# Substitutions in a minibinder against a Leptospira HTH araC/xylS-type protein

The target is the HTH araC/xylS-type domain-containing protein from Leptospira stimsonii.

Target sequence: MISVRTAPGLIIIYFYIIEYNFPIFLQKEITENFTELEPGEYSDKTHLTGNSRNLLEGVNLDKIEENVNQFLTNREYLDEEIRLPDFSAYIGLSTHQASYYLNHYRKLSFSDFLNYHRLEEAKQLILSKKNLNLLEIAFECGFNSPSSFRRACLKFAEKTPKELRNQLIQEEPTLQKLELQTQS

Starting binder sequence: MSLKELVNKQYKFFKFLVRYVSEKAPGNPKIRRFLMPIKRIVREYRRKDDEEELLIVLIIATIIVAALLQAL

In silico complex, binder last:
Amino acid sequence: MISVRTAPGLIIIYFYIIEYNFPIFLQKEITENFTELEPGEYSDKTHLTGNSRNLLEGVNLDKIEENVNQFLTNREYLDEEIRLPDFSAYIGLSTHQASYYLNHYRKLSFSDFLNYHRLEEAKQLILSKKNLNLLEIAFECGFNSPSSFRRACLKFAEKTPKELRNQLIQEEPTLQKLELQTQS
Amino acid sequence: MSLKELVNKQYKFFKFLVRYVSEKAPGNPKIRRFLMPIKRIVREYRRKDDEEELLIVLIIATIIVAALLQAL
Repeated sequence: MISVRTAPGLIIIYFYIIEYNFPIFLQKEITENFTELEPGEYSDKTHLTGNSRNLLEGVNLDKIEENVNQFLTNREYLDEEIRLPDFSAYIGLSTHQASYYLNHYRKLSFSDFLNYHRLEEAKQLILSKKNLNLLEIAFECGFNSPSSFRRACLKFAEKTPKELRNQLIQEEPTLQKLELQTQS
Repeated sequence: MSLKELVNKQYKFFKFLVRYVSEKAPGNPKIRRFLMPIKRIVREYRRKDDEEELLIVLIIATIIVAALLQAL
């Protein structure tokens, strides 16, 4: 437990520094970051080099798979601002190598790889946190917009978010009963 | 200012600072790997229902990220 008396002095100094700098930084970054690129999606349409090359030649695939499994175990896909360079750095590849890995070994784009796992988390939250509406669930799982959540539901579950929630809630007693039977 | 409002302001500043550091060194994989556990810890504490604990975590995380920015 941190003492309440020692925290106020540090907090005051900290907020003084933040308020002095925060409006200037935020205002500048908003103006400079207005681009036409969509978050969470990477499109590389300029590298049409002909025959497929194995960009992973000389790479230890066992280590890459271990790093990908760690990425999934740590649920890093819940980060709404994660981009392909973050993923590539995490697993120890260049961005081109990481994209090649996902397309050839996982059969998914980076955006779809994230959204697949985000959707699986959303299904768990629907059942475990029934007080959250679908918009809140989407943002908790790293979706940046209701439309990206809807697209993932349609693509991976073939249902709208409302249909998916209704199905999961209707099936919950059956799923829990089946889980208990298989554990015993 | 309420504790909840203070937490929200601190969280928004933390996110801004992390994004700024990430964009300042876009080709540096060590910086990206260093930031990811910090973001994960903040995310885990945000799911808890303890705003005092979250505020402390956010301040510490922000200081660490700010120190990284100074090293760049």

All structures and binding effects here are model predictions, so experiments might show something different.

## Arg40Glu

With the starting sequence as the working design, predicted affinity after Arg40Glu drops sharply. Arg40, in binder helix 2, packs against target Asn74 and forms a salt bridge with target Glu76. The variant cannot be placed reliably on the target, plausibly because reversing the charge turns that attraction into repulsion.

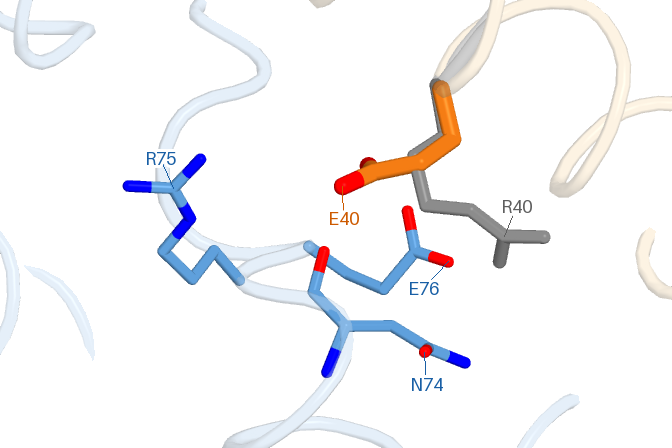
Arg40Glu laid onto the earlier pose near target Asn74, Arg75 and Glu76, with the old side chain gray, the new one orange and target residues blue. Only one of the repeated predictions is pictured each time, with dashes for its possible hydrogen bonds; the text goes by what most predictions agree on, which may be fewer bonds.

## Phe13Val and Arg43Phe

For Phe13Val with Arg43Phe, the model predicts severely impaired binding. Phe13 in binder helix 1 rests against target Ile18 and Phe22. Arg43 in binder helix 2 pairs with target Glu76, hydrogen-bonds to the target's Arg75 backbone and lies against its Leu78. Valine offers less packing surface and phenylalanine cannot make those polar bonds, so either could explain why no dependable complex emerges.

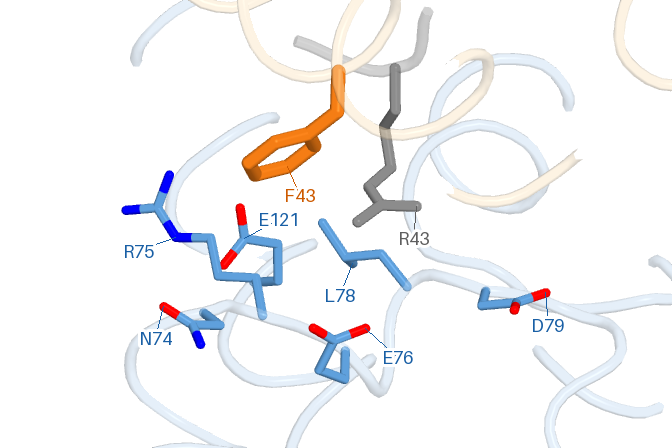
Arg43Phe among target residues including Arg75, Glu76 and Leu78.

## Phe16Tyr and Tyr20Thr

The complex carrying Phe16Tyr and Tyr20Thr is predicted to hold together less tightly than that of the working design. In binder helix 1, Phe16 contacts target Phe25 and Leu26, while Tyr20 only grazes target Glu29. Neither replacement keeps a consistent contact, and the binder shifts, losing helix 2 packing against target Pro85 and Ala89. The effects of the two substitutions cannot be separated.

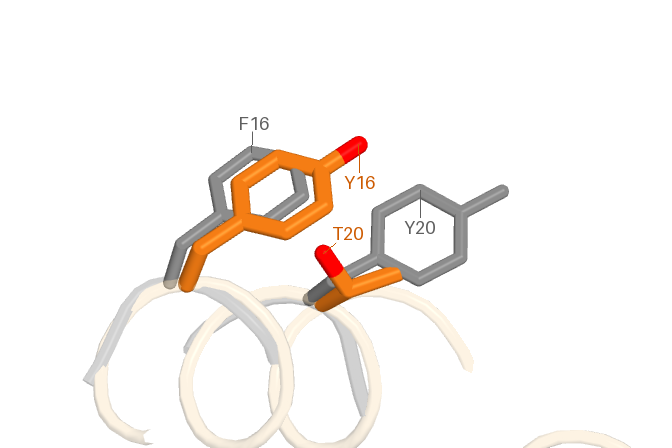
Phe16Tyr and Tyr20Thr, with the old binder laid onto the new pose and no target residue near enough to draw.

## Glu23Phe

Computed binding after Glu23Phe is worse than that of the working design. Glu23 in binder helix 1 sits near target Glu29, so removing its charge might seem helpful. However, the phenylalanine finds no lasting partner, and the binder moves, giving up packing against target Leu26 and Ala89.

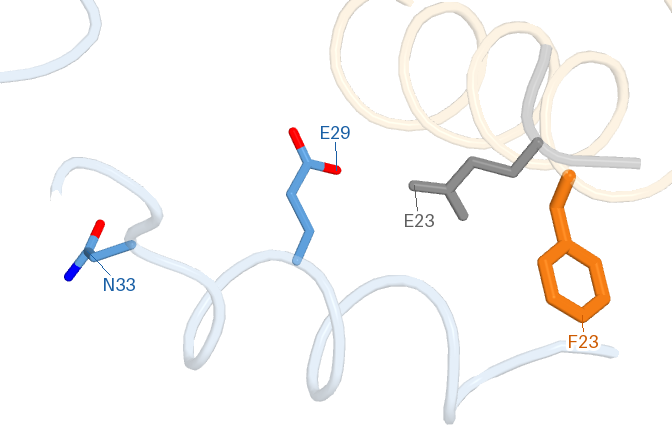
Glu23Phe with target Glu29 and Asn33.

## Leu6Ile

The Leu6Ile variant is expected to keep roughly the affinity of the working design. Early in binder helix 1, isoleucine preserves leucine's contact with target Phe15 and also reaches target Ile11, while binder Leu69 picks up target Phe22. The extra contacts bring no clear benefit, and Leu6 stays.

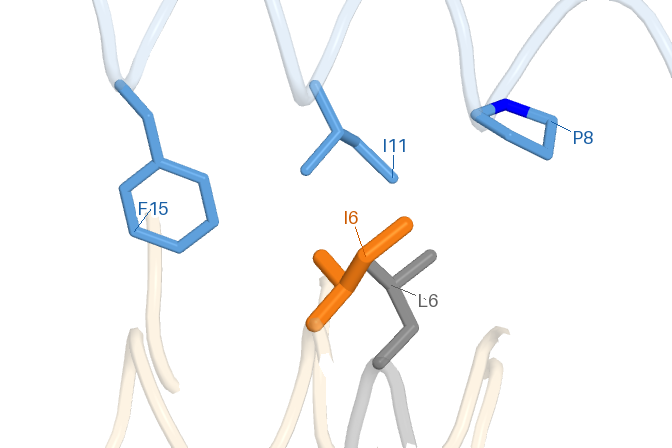
Leu6Ile with target Pro8, Ile11 and Phe15.

## Gln10Asn and Arg43Phe

Following Gln10Asn and Arg43Phe, predicted affinity falls far below that of the working design. Gln10 in binder helix 1 only brushes target Tyr14 and Phe15, and the variant has no trustworthy bound arrangement. Both variants containing Arg43Phe fare badly, which points to the lost arginine contacts around target Glu76, although neither tests that substitution alone.

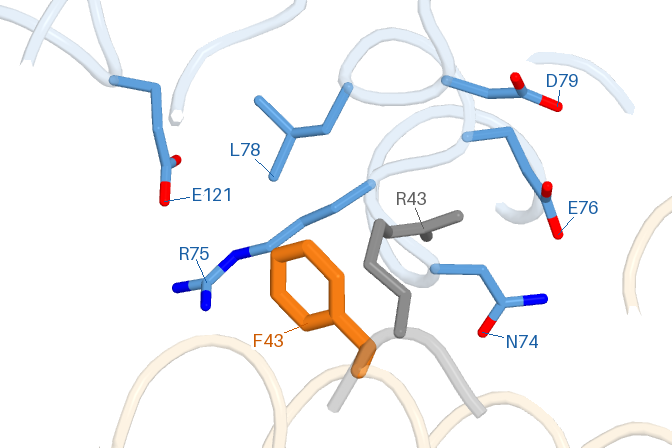
Arg43Phe with target Asn74, Arg75, Glu76, Leu78, Asp79 and Glu121.

## Leu6Arg and Pro29Ser

For Leu6Arg with Pro29Ser, the model reports essentially unaltered binding. Arginine at binder position 6 loses the contact with target Phe15, while serine at position 29, in helix 2, touches target Ala89 as proline did. The binder shifts, but the result suggests that the Phe15 contact is dispensable. Neither substitution is kept.

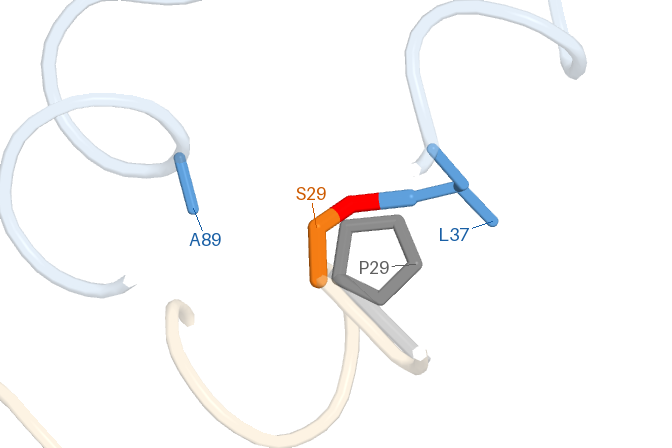
Pro29Ser near target Leu37 and Ala89, with the old binder laid onto the new pose.

## Phe13Tyr

The Phe13Tyr complex is modelled as far less tight than that of the working design. Only a hydroxyl is added, yet the binder no longer docks convincingly. The longer, polar-tipped side chain may fit poorly against target Ile18 and Phe22, where the phenylalanine sits.

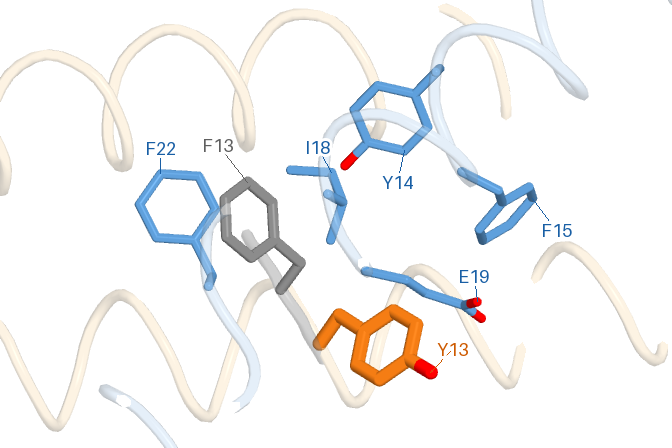
Phe13Tyr among target residues including Ile18, Glu19 and Phe22.

## Tyr20Lys and Met36Ile

After Tyr20Lys and Met36Ile, predicted binding is on par with the working design, which is retained. Binder Lys20 skims target Glu29 much as tyrosine did. Met36 in binder helix 2 lies against target Phe71, Glu76, Asp86 and Tyr90. In a shifted pose, isoleucine keeps only Glu76 and Tyr90, so a shorter hydrophobic residue seems tolerable in this pairing.

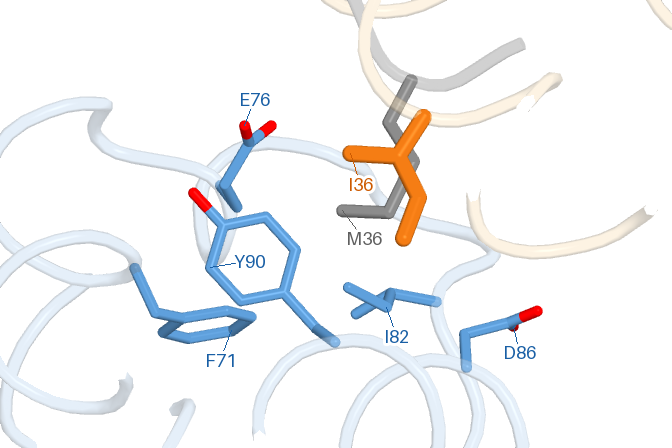
Met36Ile with target Phe71, Glu76, Ile82, Asp86 and Tyr90.

## Phe13His and Phe16Lys

The variant with Phe13His and Phe16Lys is expected to retain about the same affinity, and is not adopted. Both binder positions lose their hydrophobic contacts, with Lys16 scarcely reaching target Gln27. As the binder shifts, however, its His13 hydrogen-bonds to target Glu19 and its Leu69 meets target Phe22. These gains may compensate, so position 13 appears selective without strictly requiring phenylalanine.

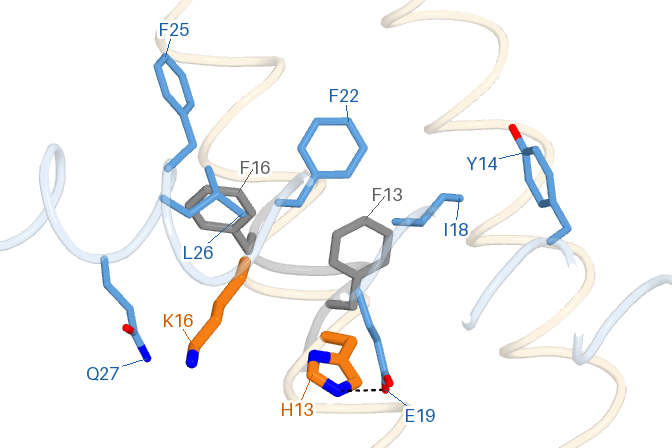
Phe13His and Phe16Lys with target residues including Ile18, Glu19, Phe22, Phe25 and Gln27.

## Met36Phe

Predicted affinity following Met36Phe rises greatly, and this variant becomes the working design. The ring keeps methionine's contacts with target Glu76, Asp86 and Tyr90, and exchanges target Phe71 for Ile82. A broad, rigid side chain probably fills this site better than methionine or isoleucine. Elsewhere, binder Tyr11 gains a hydrogen bond to target Glu80, while binder Arg32, Lys39 and Arg40 lose some packing.

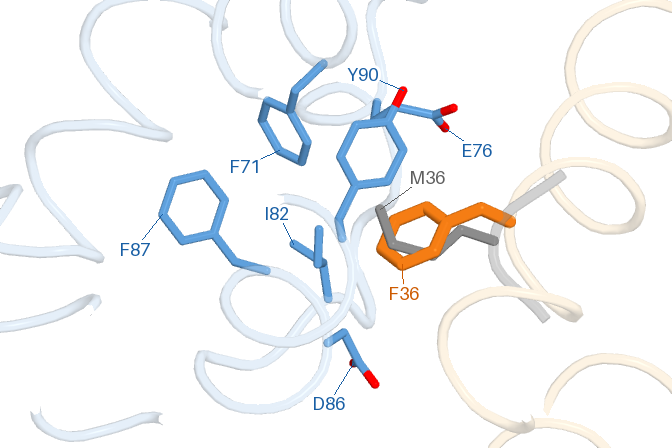
Met36Phe with target Phe71, Glu76, Ile82, Asp86, Phe87 and Tyr90.

## Ser22Glu and Pro37Ala

For Ser22Glu with Pro37Ala, the prediction is strongly impaired binding relative to the new working design. Ser22 in binder helix 1 lies at the edge of target Asp86, so glutamate brings like charges together. The salt bridge that binder Glu23 makes with target Arg83 in the working design also disappears, although polar contacts form elsewhere. Repulsion is a plausible cause, but replacing Pro37 could also reshape binder helix 2, even though neither residue there steadily touches the target.

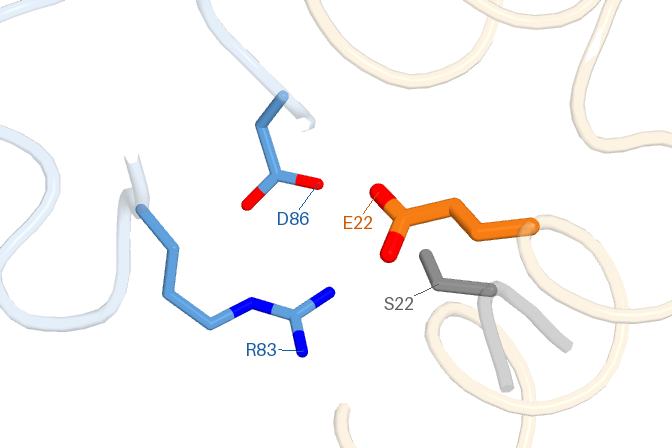
Ser22Glu with target Arg83 and Asp86.

## Tyr11Phe and Arg40Met

With Tyr11Phe and Arg40Met, the complex is predicted to be much weaker than that of the working design. Phenylalanine in binder helix 1 lacks the hydroxyl that bonds to target Glu80, and methionine lacks the charge that pairs with target Glu76. No reliable placement is found. The result agrees with Arg40Glu in suggesting that position 40 needs its positive charge, though the lost hydroxyl may contribute.

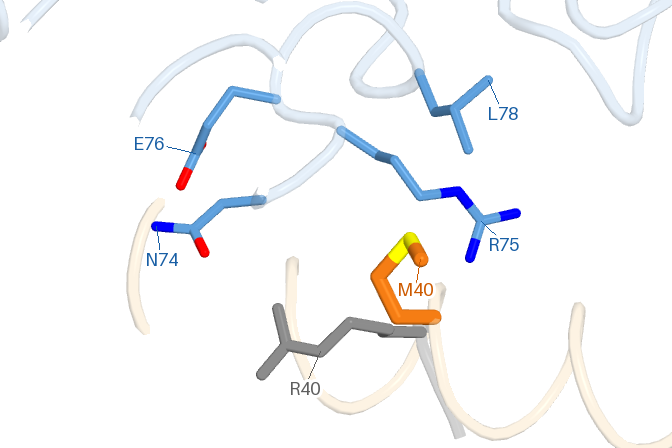
Arg40Met with target Asn74, Arg75, Glu76 and Leu78.

## Arg32Met

Modelled binding after Arg32Met is poorer than that of the working design. Arg32 in binder helix 2 lies along target Pro85 and Ala89 and forms a salt bridge with target Asp86. Methionine touches Asp86 but cannot complement its charge, which likely accounts for part of the loss. The binder also shifts, losing hydrogen bonds to target Glu80 and the target's Ala89 backbone.

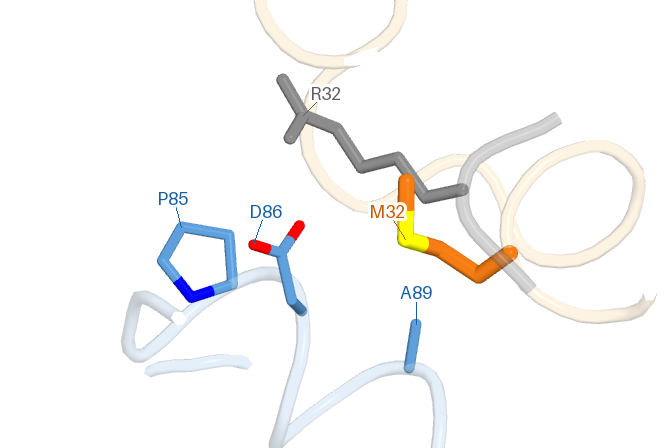
Arg32Met with target Pro85, Asp86 and Ala89.

## Pro26Leu

The Pro26Leu variant is expected to lose affinity. Position 26 lies in the loop between binder helices 1 and 2, and neither residue engages the target consistently. Still, the pose changes and binder Tyr11 loses its bond to target Glu80. Proline's rigidity may help hold the helices in position.

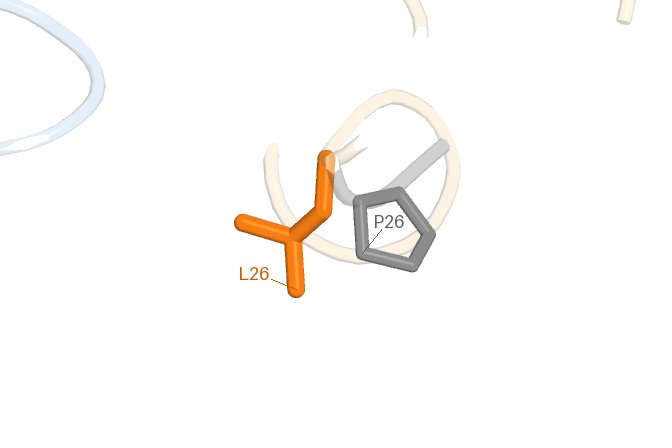
Pro26Leu, with the old binder laid onto the new pose and no target residue near enough to draw.

## Glu23Asp and Lys30Glu

Following Glu23Asp and Lys30Glu, predicted affinity increases, and both join the working design. Binder Asp23 keeps the salt bridge to target Arg83 with a shorter side chain, while position 30 in binder helix 2 has no stable target contact before or after. Binder Lys15 gains a salt bridge to target Glu81 and binder Thr62 meets target Tyr14, though binder Arg32 approaches the like charge of target Arg83. The benefit may be indirect, and neither substitution can be credited alone.

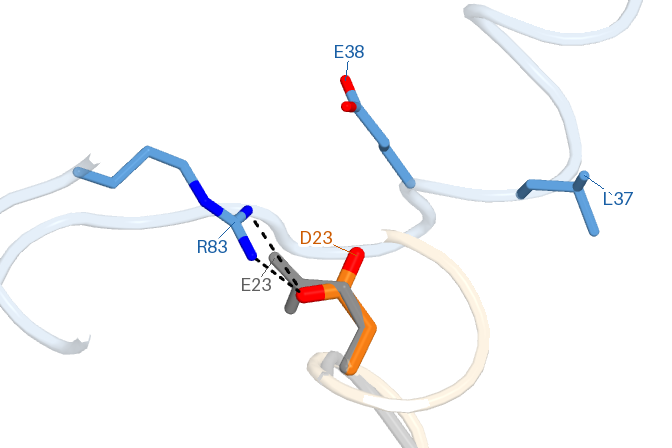
Glu23Asp near target Leu37, Glu38 and Arg83, with the old binder laid onto the new pose.

## Pro26Leu and Gly27Asn

For Pro26Leu with Gly27Asn, the model predicts impaired binding, so the working design stands. Neither binder loop position holds a target contact before or after. Binder Ser22 and Arg43 gain hydrogen bonds, but the one between binder Tyr11 and target Glu80 is lost again, consistent with the loop influencing the interface from a distance.

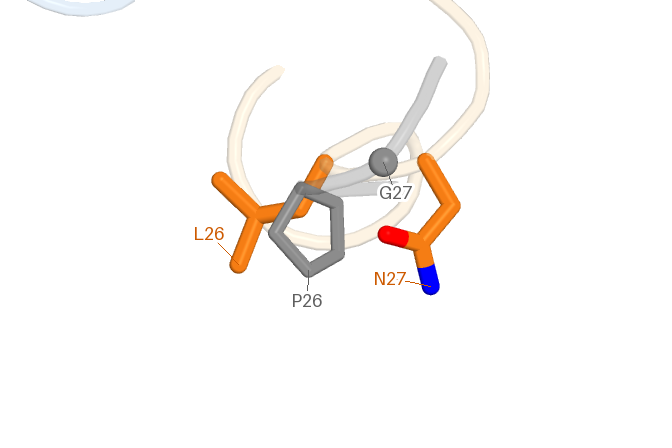
Pro26Leu and Gly27Asn, with no target residue near enough to draw.

## The final design and what this target wants

The best design carries Glu23Asp, Lys30Glu and Met36Phe. It is predicted to bind far better than the starting design, with a confidently modelled interface.

Final binder sequence: MSLKELVNKQYKFFKFLVRYVSDKAPGNPEIRRFLFPIKRIVREYRRKDDEEELLIVLIIATIIVAALLQAL

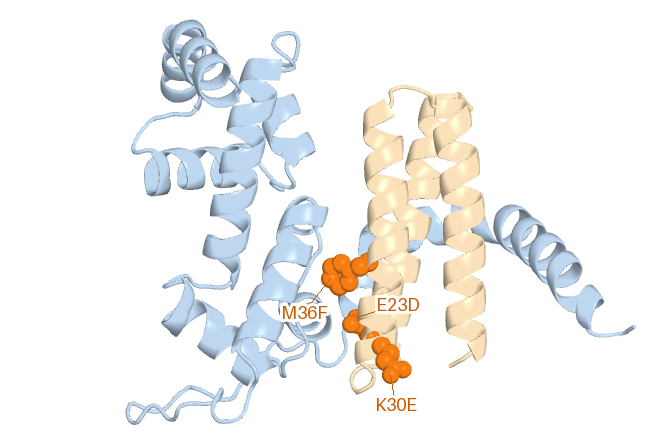
The final complex, with the target pale blue, the binder pale orange and side chains that differ from the start as orange spheres.

The predictions favor a binder whose helix 2 places phenylalanine at position 36, against target Ile82 and Tyr90, and surrounds it with positive charges. Binder Arg32 pairs with target Asp86, and binder Arg40 and Arg43 with target Glu76. Binder Lys39 and Arg47 add salt bridges, though their importance is untested.

In helix 1, the favored design keeps Phe13 and Phe16 against the target's hydrophobic Ile18 and Phe25 patch, although histidine and lysine together are tolerated. Binder Tyr11 and Lys15 supply a hydroxyl and a positive charge for target Glu80 and Glu81. An acidic residue at binder position 23 meets target Arg83, with Asp23 favored alongside Glu30. Binder position 6 appears permissive.

The predictions argue against removing the binder's arginines at 32, 40 or 43, placing tyrosine at 13 or phenylalanine at 23, exchanging Pro26 for leucine, or putting an acid beside target Asp86. The cautions about Arg43 and that acid rest only on paired substitutions.